# An antibody Fv against phosphoribosyl-ATP pyrophosphatase

The surface covered by this antibody Fv was a largely helical face of a gammaproteobacterial phosphoribosyl-ATP pyrophosphatase. Acidic side chains crowded one part of it, while basic and nonpolar ones lay toward a neighboring loop. All structures and binding outcomes described here were computed, not measured.

Target: MNKEITFLINLEKIINERQKNPVDLSYTAQLFKAGKKRIAQKVGEEGVELAIAGATGSRDEIIDESADLLYHLLVLLADQKISLSDISKRLEGRNKKIKQNV

Starting Fv: VH: EVQLQQSGAELVKPGSSVKISCKTSGDTFTRLIFNWVKQSHGKSLEWIGNIRPGLGYARYNQKFKGKATLTVDKSSSTAYIQLNSLTSEDSAVYYCARTLKFTEVSDYPGDTYWGQGTTLTVSS VL: DIVMTQSPASLSASVGDTVTITCRASEFLIGFLTWYQQKQGGSPQLLVYATSKLADAVPSRFSGSGSGTQFSLKINRLQPEDFGTYYCQHLDYSRWAFGGGTKLEIK

A model of the two together, with the target as the first chain:
């Protein structure tokens, strides 16, 4: 089991806890209070920063901006009651050829 | 310890340009954000814009687009603001300040450190 | 852009008074609300961060509160050293915004 990938599941849990038990000073809780349009705006902003890093940045900058985008994506998904598992299932389904022969 | 040192006071004529520097020490560049702030005498603090040293990516307050240009020299750990087409309305103290980009587990965005300010006087 | 509307613009009060300065954001804030004190001839000094946390060495007679779009700074038992100008600030990694300031004069 890859510990680094498993942390994404732990991060999802942290985000869900901040949604259920908001700490007023938490950035995550503030995102949820601001609502879906502001969360979507943050995803867009991080997308632009990652695009710039991908075009002209170092390896570390690409990693940092990718992490930032992924975090905000997880917040957006949590706000819409979608899990990381739902996304993985969709991608797995696209990758697999499913034959239904009886 | 993080320290920000700005270049010295400037006295310039209308129509000229000026470049103010802000050098940091004791920092890494991966998550730093340099902000620039203007304060005219007797007036409020105004955010001019910010820049990420690693990316060289700048954001501007709409009011200062065309007036200010933010740059950074990563090799010398120095951020710059260039002000063009100076008028008496540009006379002010200019501050640099650095903060960190947020972290997803923090309930505080990290320490903000301010430079000492640079007085710009535009005099005919 | 977020606009921070600070009121009152100026305020006269006596030693011992309680005063409240307000700051209103044009939209719900993501990020942190900060208060600065600036004395004549000096640089802005951090007073309150994260809406309600006092900076080091700030007396407990200062308190910050609020959320969303409405924020306030309260000063109890006003002292002579409290005169100066107070600014609210929205602090977010993508942009900053400052209120117009409140000049507090002691009678």
């Amino acid at each position: 089991m890859n510990k680094e990938i498993t942390f994404l599941i732990n991060l999802e849990k942290i985000i869900n806890e901040r949604q259920k038990n908001p700490v007023d000073l938490s950035y995550t809780a503030q995102l949820f209070k601001a609502g879906k349009k502001r969360i979507a705006q943050k995803v867009g902003e991080e997308g632009v920063e990652l695009a710039i890093a991908g075009a002209t940045g170092s390896r570390d900058e690409i990693i940092d901006e990718s992490a930032d985008l992924l975090y905000h994506l997880l917040v957006l998904l949590a706000d819409q009651k979608i899990s990381l598992s739902d996304i993985s299932k969709r991608l797995e389904g696209r990758n697999k050829k499913i034959k239904q022969n009886v | 310890e993080v320290q920000l040192q700005q270049s010295g006071a400037e006295l310039v004529k209308p129509g000229s340009s000026v470049k103010i520097s802000c050098k940091t020490s004791g920092d890494t560049f991966t998550r730093l954000i340099f902000n620039w702030v203007k304060q005219s005498h007797g007036k409020s603090l105004e955010w001019i814009g910010n820049i990420r040293p690693g990316l060289g990516y700048a954001r501007y307050n709409q009011k200062f687009k065309g007036k200010a240009t933010l740059t950074v020299d990563k090799s010398s750990s120095t951020a710059y603001i260039q002000l063009n087409s100076l008028t008496s309305e540009d006379s002010a103290v200019y501050y640099c300040a650095r903060t960190l980009k947020f972290t997803e587990v923090s309930d505080y965005p990290g320490d903000t450190y301010w430079g000492q300010g640079t007085t710009l006087t535009v005099s005919s | 852009d977020i606009v921070m509307t600070q009121s009152p613009a100026s305020l006269s009060a006596s030693v011992g008074d309680t005063v409240t300065i307000t700051c209103r954001a044009s939209e719900f804030l993501i990020g942190f609300l900060t208060w600065y004190q600036q004395k004549q001839g000096g640089s802005p000094q951090l007073l309150v961060y994260a809406t309600s946390k006092l900076a080091d060495a700030v007396p407990s007679r200062f308190s910050g509160s609020g959320s969303g779009t409405q924020f306030s700074l309260k000063i109890n038992r006003l002292q002579p050293e409290d005169f100066g100008t107070y600014y609210c600030q929205h602090l977010d990694y993508s942009r900053w915004a400052f209120g117009g300031g409140t000049k507090l004069e002691i009678k």

Numbering runs sequentially along each chain rather than by an antibody scheme. Binder residues are marked VH or VL, and unmarked residues belong to the target.

At the start, VH R31, R52, R59 and K101 formed salt bridges with the acidic patch of E46, E49, E65 and D68. VL E27 and D92 paired with R38 and K42. Each candidate was made from, and compared with, the best design so far, the incumbent.

## Candidate 1: VH R52Y, VL E27W, VL K53W

Predicted binding was weaker with these three aromatics, and no reliable pose emerged. The mutations removed the charges that linked VH R52 to E49 and E65, and VL E27 to R38. VL K53 had no steady partner, so the lost salt bridges were the likelier cause.

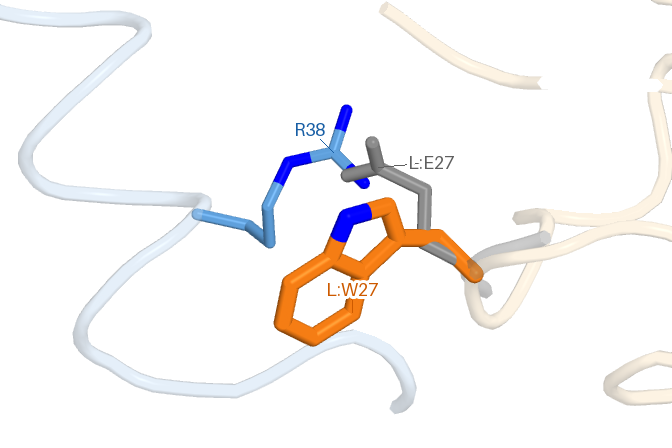
VL E27W is overlaid on the incumbent's pose near R38, with the old side chain gray, the new one orange and target residues blue. Here and below, any dashes link polar atoms that lie close in one sampled model; a bond that most other predictions lack is treated as absent in the text.

## Candidate 2: VL F32W, VL A50W, VL K53I

This trio made a better predicted binder and became the incumbent. In CDR-L1, VL F32 had only grazed Q30, whereas tryptophan lay against Y27, Q30, L31, A34 and R38. The two CDR-L2 positions had lacked steady contacts, but VL W50 now covered L25, S26, Y27 and Q30, and VL I53 met D24.

The pose shifted, breaking the salt bridges from VH K101 to E49 and VL E27 to R38. Broad indole rings can bury both nonpolar side chains and the carbon stems of polar ones, which probably outweighed those losses.

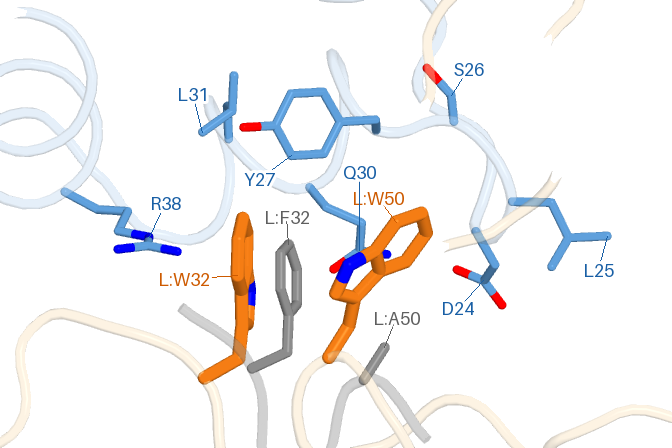
VL F32W and A50W are shown in the new pose with D24 to Y27, Q30, L31 and R38.

## Candidate 3: VH R31Y, VL G31L

The pair was a far poorer predicted binder, with no dependable placement. Tyrosine could not reproduce the salt bridge from VH R31 to D68, and leucine may have crowded the spot where VL G31 brushed R38.

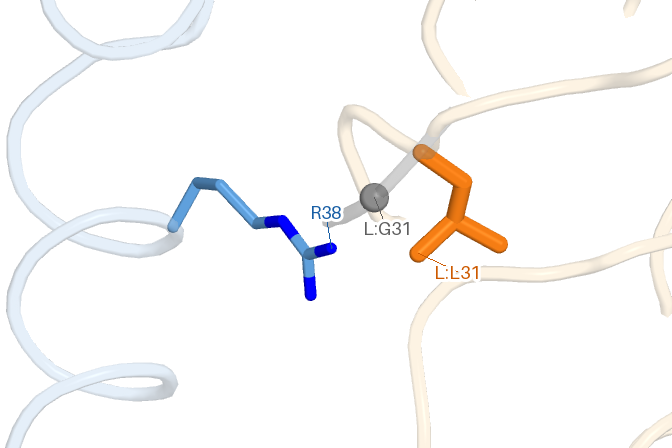
VL G31L is overlaid on the incumbent's pose beside R38.

## Candidate 4: VH R59N, VL Y93R

Predicted binding fell sharply, and the pose became uncertain. VH R59 had paired with E49, while VL Y93 had rested on E45 and hydrogen-bonded to its backbone. An arginine in CDR-L3 apparently could not make up for losing both a charge and a ring.

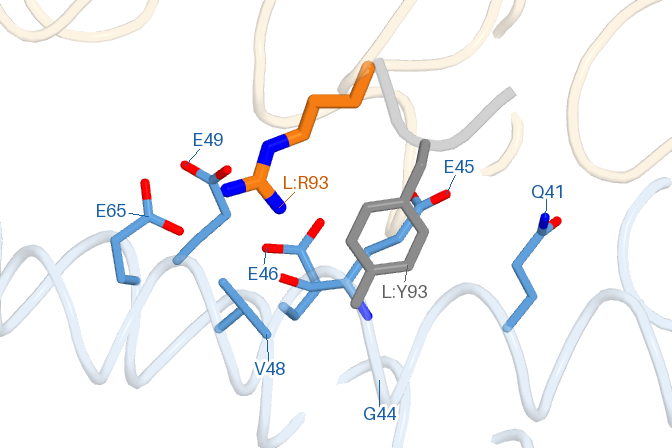
VL Y93R is overlaid on the incumbent's pose near E45, E46, V48 and E49.

## Candidate 5: VH R52Y, VH L55S, VL G31Q

These mutations gave much weaker predicted binding and no trustworthy structure. Besides removing the VH R52 charge, they shortened VH L55, which had leaned on A53 and E61, and added bulk near R38. Any of the three could have been responsible.

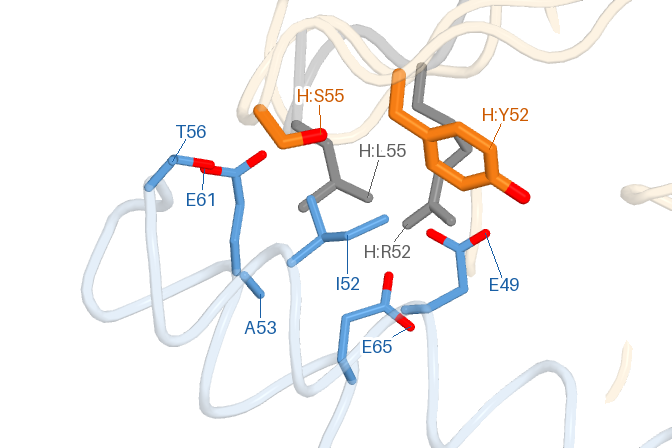
VH L55S and R52Y are shown with E49, I52, A53, E61 and E65.

## Candidate 6: VH E104S, VH V105Y, VL S94D

Predicted binding was about the same, so the incumbent stayed. In CDR-H3, VH Y105 reached F7, L11, I14 and Y71, where valine had made no steady contact. However, VH S104 only skimmed the Y71 ring that glutamate had packed against, VL D94 lost a faint contact with E45, and VH Y57 left I52. Gains and losses may have cancelled.

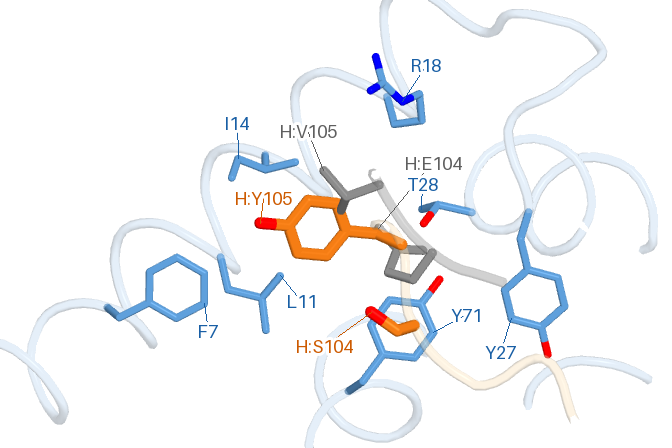
VH V105Y and E104S are shown with F7, L11, I14, Y27 and Y71.

## Candidate 7: VH P53I, VH L55Y, VL W50Y

The result was a much poorer predicted binder. VH Y55 gave up leucine's contact with A53 but hydrogen-bonded to E49 and E65, and VH position 53 remained out of contact. VL Y50 only grazed L25 and Y27, and VL I53 lost D24. New hydrogen bonds seemingly could not replace the tryptophan's coverage, though removing proline may also have unsettled CDR-H2.

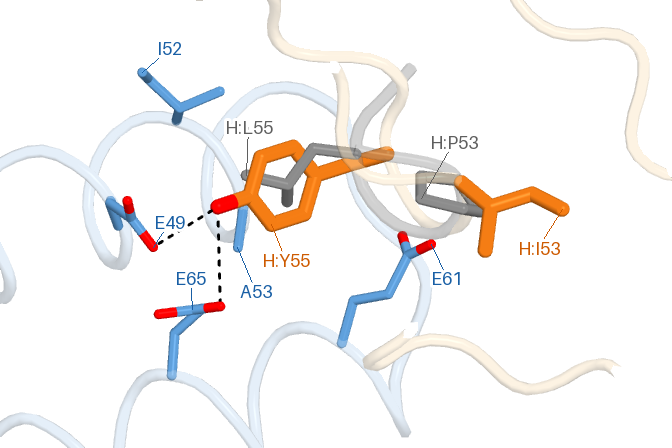
VH L55Y and P53I are shown with E49, I52, A53, E61 and E65.

## Candidate 8: VH L55K, VL G31S, VL S94A

Predicted binding was far weaker, and no pose could be trusted. Lysine might have seemed suited to the acidic patch, but it displaced leucine's nonpolar contact with A53. The two small VL mutations altered positions that had only brushed R38 and E45, and their share was unresolved.

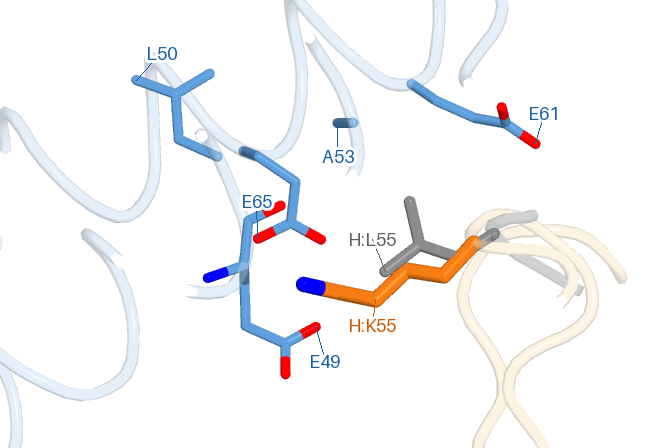
VH L55K is overlaid on the incumbent's pose near A53, E61 and E65.

## Candidate 9: VH P53M, VL Y49F, VL W50T

This combination was a poorer predicted binder. VL T50 kept only a trace of the tryptophan's contact with L25, framework residue VL F49 lost the tyrosine's light touch there, and VH M53 found no partner. As the pose moved, VL W32 slipped off L31 and A34, suggesting that the two tryptophans supported each other's placement.

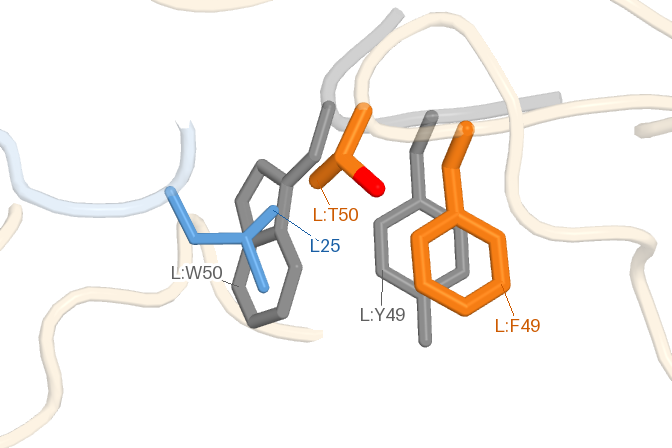
VL W50T and Y49F are shown in the new pose beside L25.

## Candidate 10: VL I30V, VL I53K, VL S94R

Weaker predicted binding followed. The pose shifted, taking VL position 30 from K37, R38 and Q41 to Y27, Q30 and L31, while VL W32 lost L31, A34 and R38. VL K53 made no steady contact with D24 despite its opposite charge. VL R94 gained a salt bridge to E45 but sat near the like-charged K42, probably a poor trade for the lost packing.

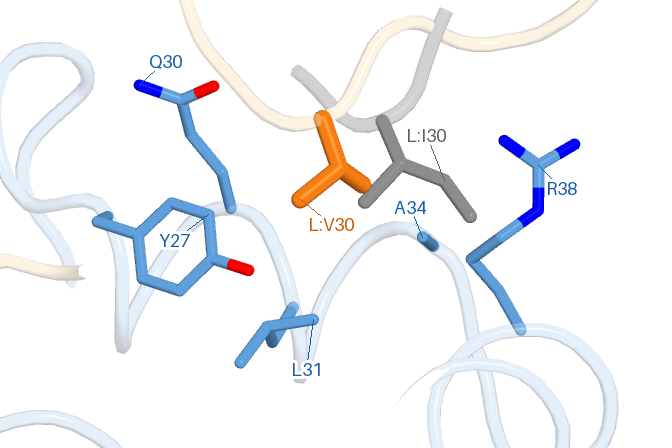
VL I30V is shown in the new pose with Y27, Q30, L31, A34 and R38.

## Candidate 11: VH L55K, VH F102Y, VL Y93H

Here predicted binding was much weaker, without a credible pose. Three packing residues had changed together: VH L55 on A53 and E61, VH F102 on Y27, and VL Y93 on E45. Each replacement was more polar, which may have made burial costlier.

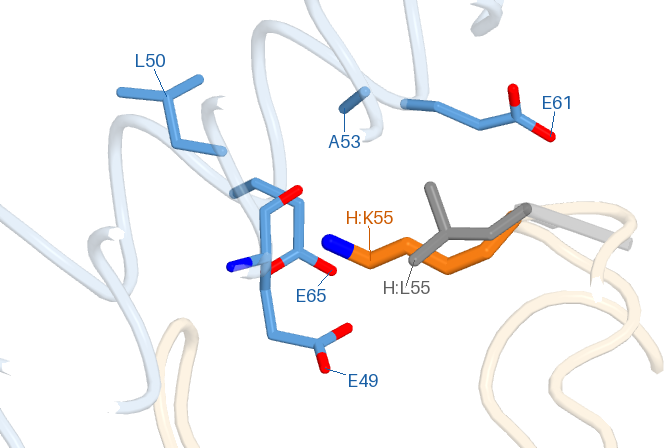
VH L55K is overlaid on the incumbent's pose near E49, A53, E61 and E65.

## Candidate 12: VH R52L, VH G54K, VH T103V

The set proved a far poorer predicted binder, and its placement was unresolved. Leucine could not pair with E49 and E65, and the lysine introduced at VH G54, next to E61, evidently did not compensate. VH T103 had only skimmed Y27.

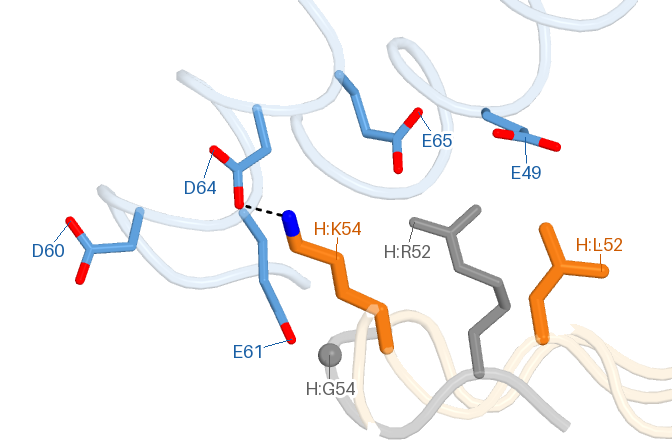
VH G54K and R52L are shown with E49, E61, D64 and E65.

## Candidate 13: VH R52L, VH T103N

Predicted binding was weaker with this pair. VH L52 rested against E49 without the arginine's salt bridges, and VH N103 lost the slight contact with Y27. VH K101 regained E49, but apparently that was not enough. Every candidate lacking VH R52 had fared worse, pointing to a need for its charge, although it was never mutated alone.

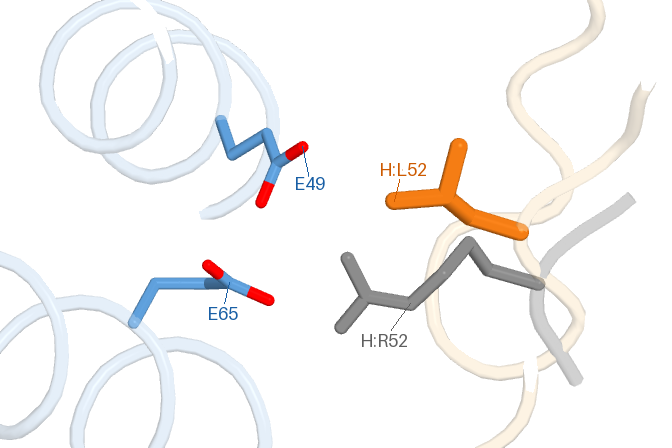
VH R52L is shown with E49 and E65.

## Candidate 14: VH E104Y, VL S94Y

The two tyrosines gave stronger predicted binding, and this candidate became the incumbent. VH Y104 kept the contact with Y71, offering a ring in place of a carboxylate near the acidic patch. VL Y94 packed against E49, where serine had only brushed E45, and VH R31 gained contact with D64. Either tyrosine could have supplied the benefit.

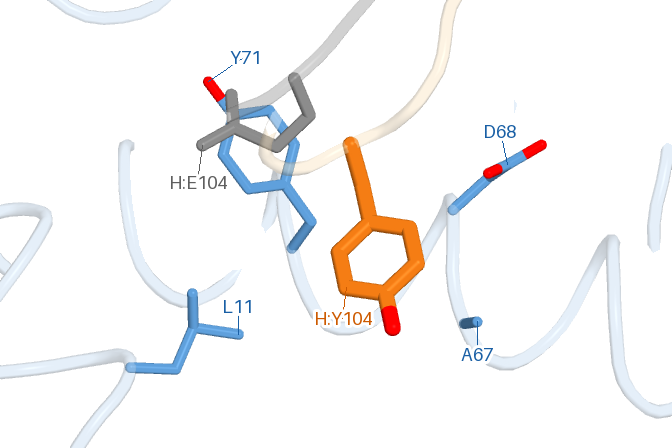
VH E104Y is shown in the new pose with L11, A67, D68 and Y71.

## Candidate 15: VH T28I, VH V105G, VH Y108K

A better predicted binder resulted and replaced the incumbent. None of these positions held a steady target contact before or after, so the effect was presumably indirect, perhaps through loop shape. VH T30 gained a hydrogen bond to D64, VH L55 a backbone hydrogen bond to E61, and VH S106 a contact with Y27. VH R31 let go of D64 and D68.

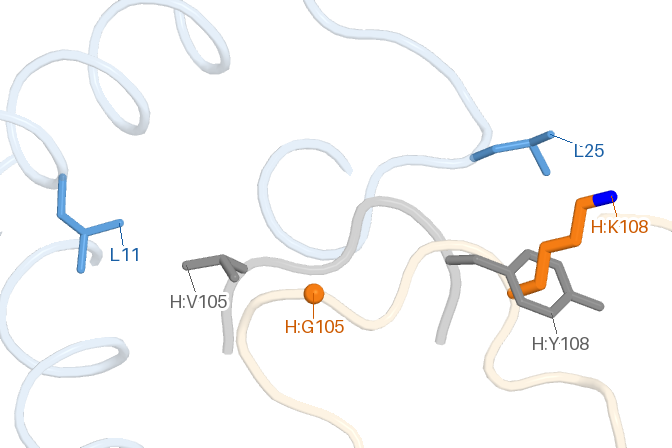
VH V105G and Y108K are shown with L11 and L25.

## Candidate 16: VL W50V, VL I53K

Predicted binding weakened greatly. Valine reached only L25 where tryptophan had spanned L25 to Y27 and Q30, and lysine again failed to hold D24. The pose shifted and VH S106 left Y27, consistent with CDR-L2 helping to seat the whole Fv.

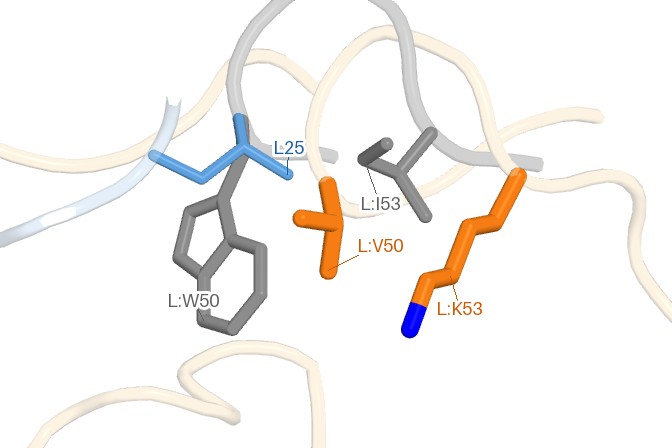
VL W50V and I53K are shown in the new pose beside L25.

## The resulting design and the target's preferences

Candidate 15 was the best overall, a far better predicted binder than the starting Fv, with a confidently modelled interface. It carried VH T28I, E104Y, V105G and Y108K, and VL F32W, A50W, K53I and S94Y.

Final Fv: VH: EVQLQQSGAELVKPGSSVKISCKTSGDIFTRLIFNWVKQSHGKSLEWIGNIRPGLGYARYNQKFKGKATLTVDKSSSTAYIQLNSLTSEDSAVYYCARTLKFTYGSDKPGDTYWGQGTTLTVSS VL: DIVMTQSPASLSASVGDTVTITCRASEFLIGWLTWYQQKQGGSPQLLVYWTSILADAVPSRFSGSGSGTQFSLKINRLQPEDFGTYYCQHLDYYRWAFGGGTKLEIK

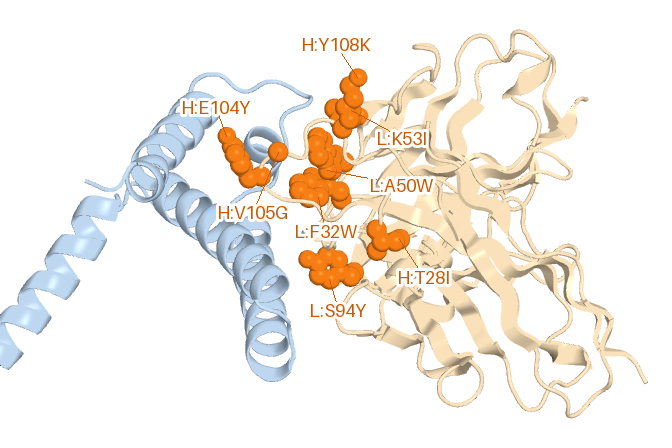
The final complex is shown with the target pale blue, the binder pale orange and the mutated side chains as orange spheres.

Since mutations always came in groups, the preferences at single positions remained inferences. Over the acidic patch, the predictions favored long basic side chains: VH R52 for E49 and E65, VH R59 for E49, and VH K101 for E46, E65 and D68. The VH R31 salt bridge appeared dispensable.

Around Y27, they favored broad aromatic coverage from VL W32, VL W50 and VH F102, with VL I53 on D24. Tyrosines suited VH position 104, against L11 and Y71, and VL positions 93 and 94, where they combined packing with hydrogen bonds to E49 and E46 respectively. Leucine suited VH position 55, over A53 and E61.

The predictions argued against shrinking VL W50, neutralizing VH R52, replacing VL Y93 or adding a side chain at VL G31. They also disfavored trading the nonpolar packing of VH L55 or VL I53 for a lysine, even with a carboxylate nearby.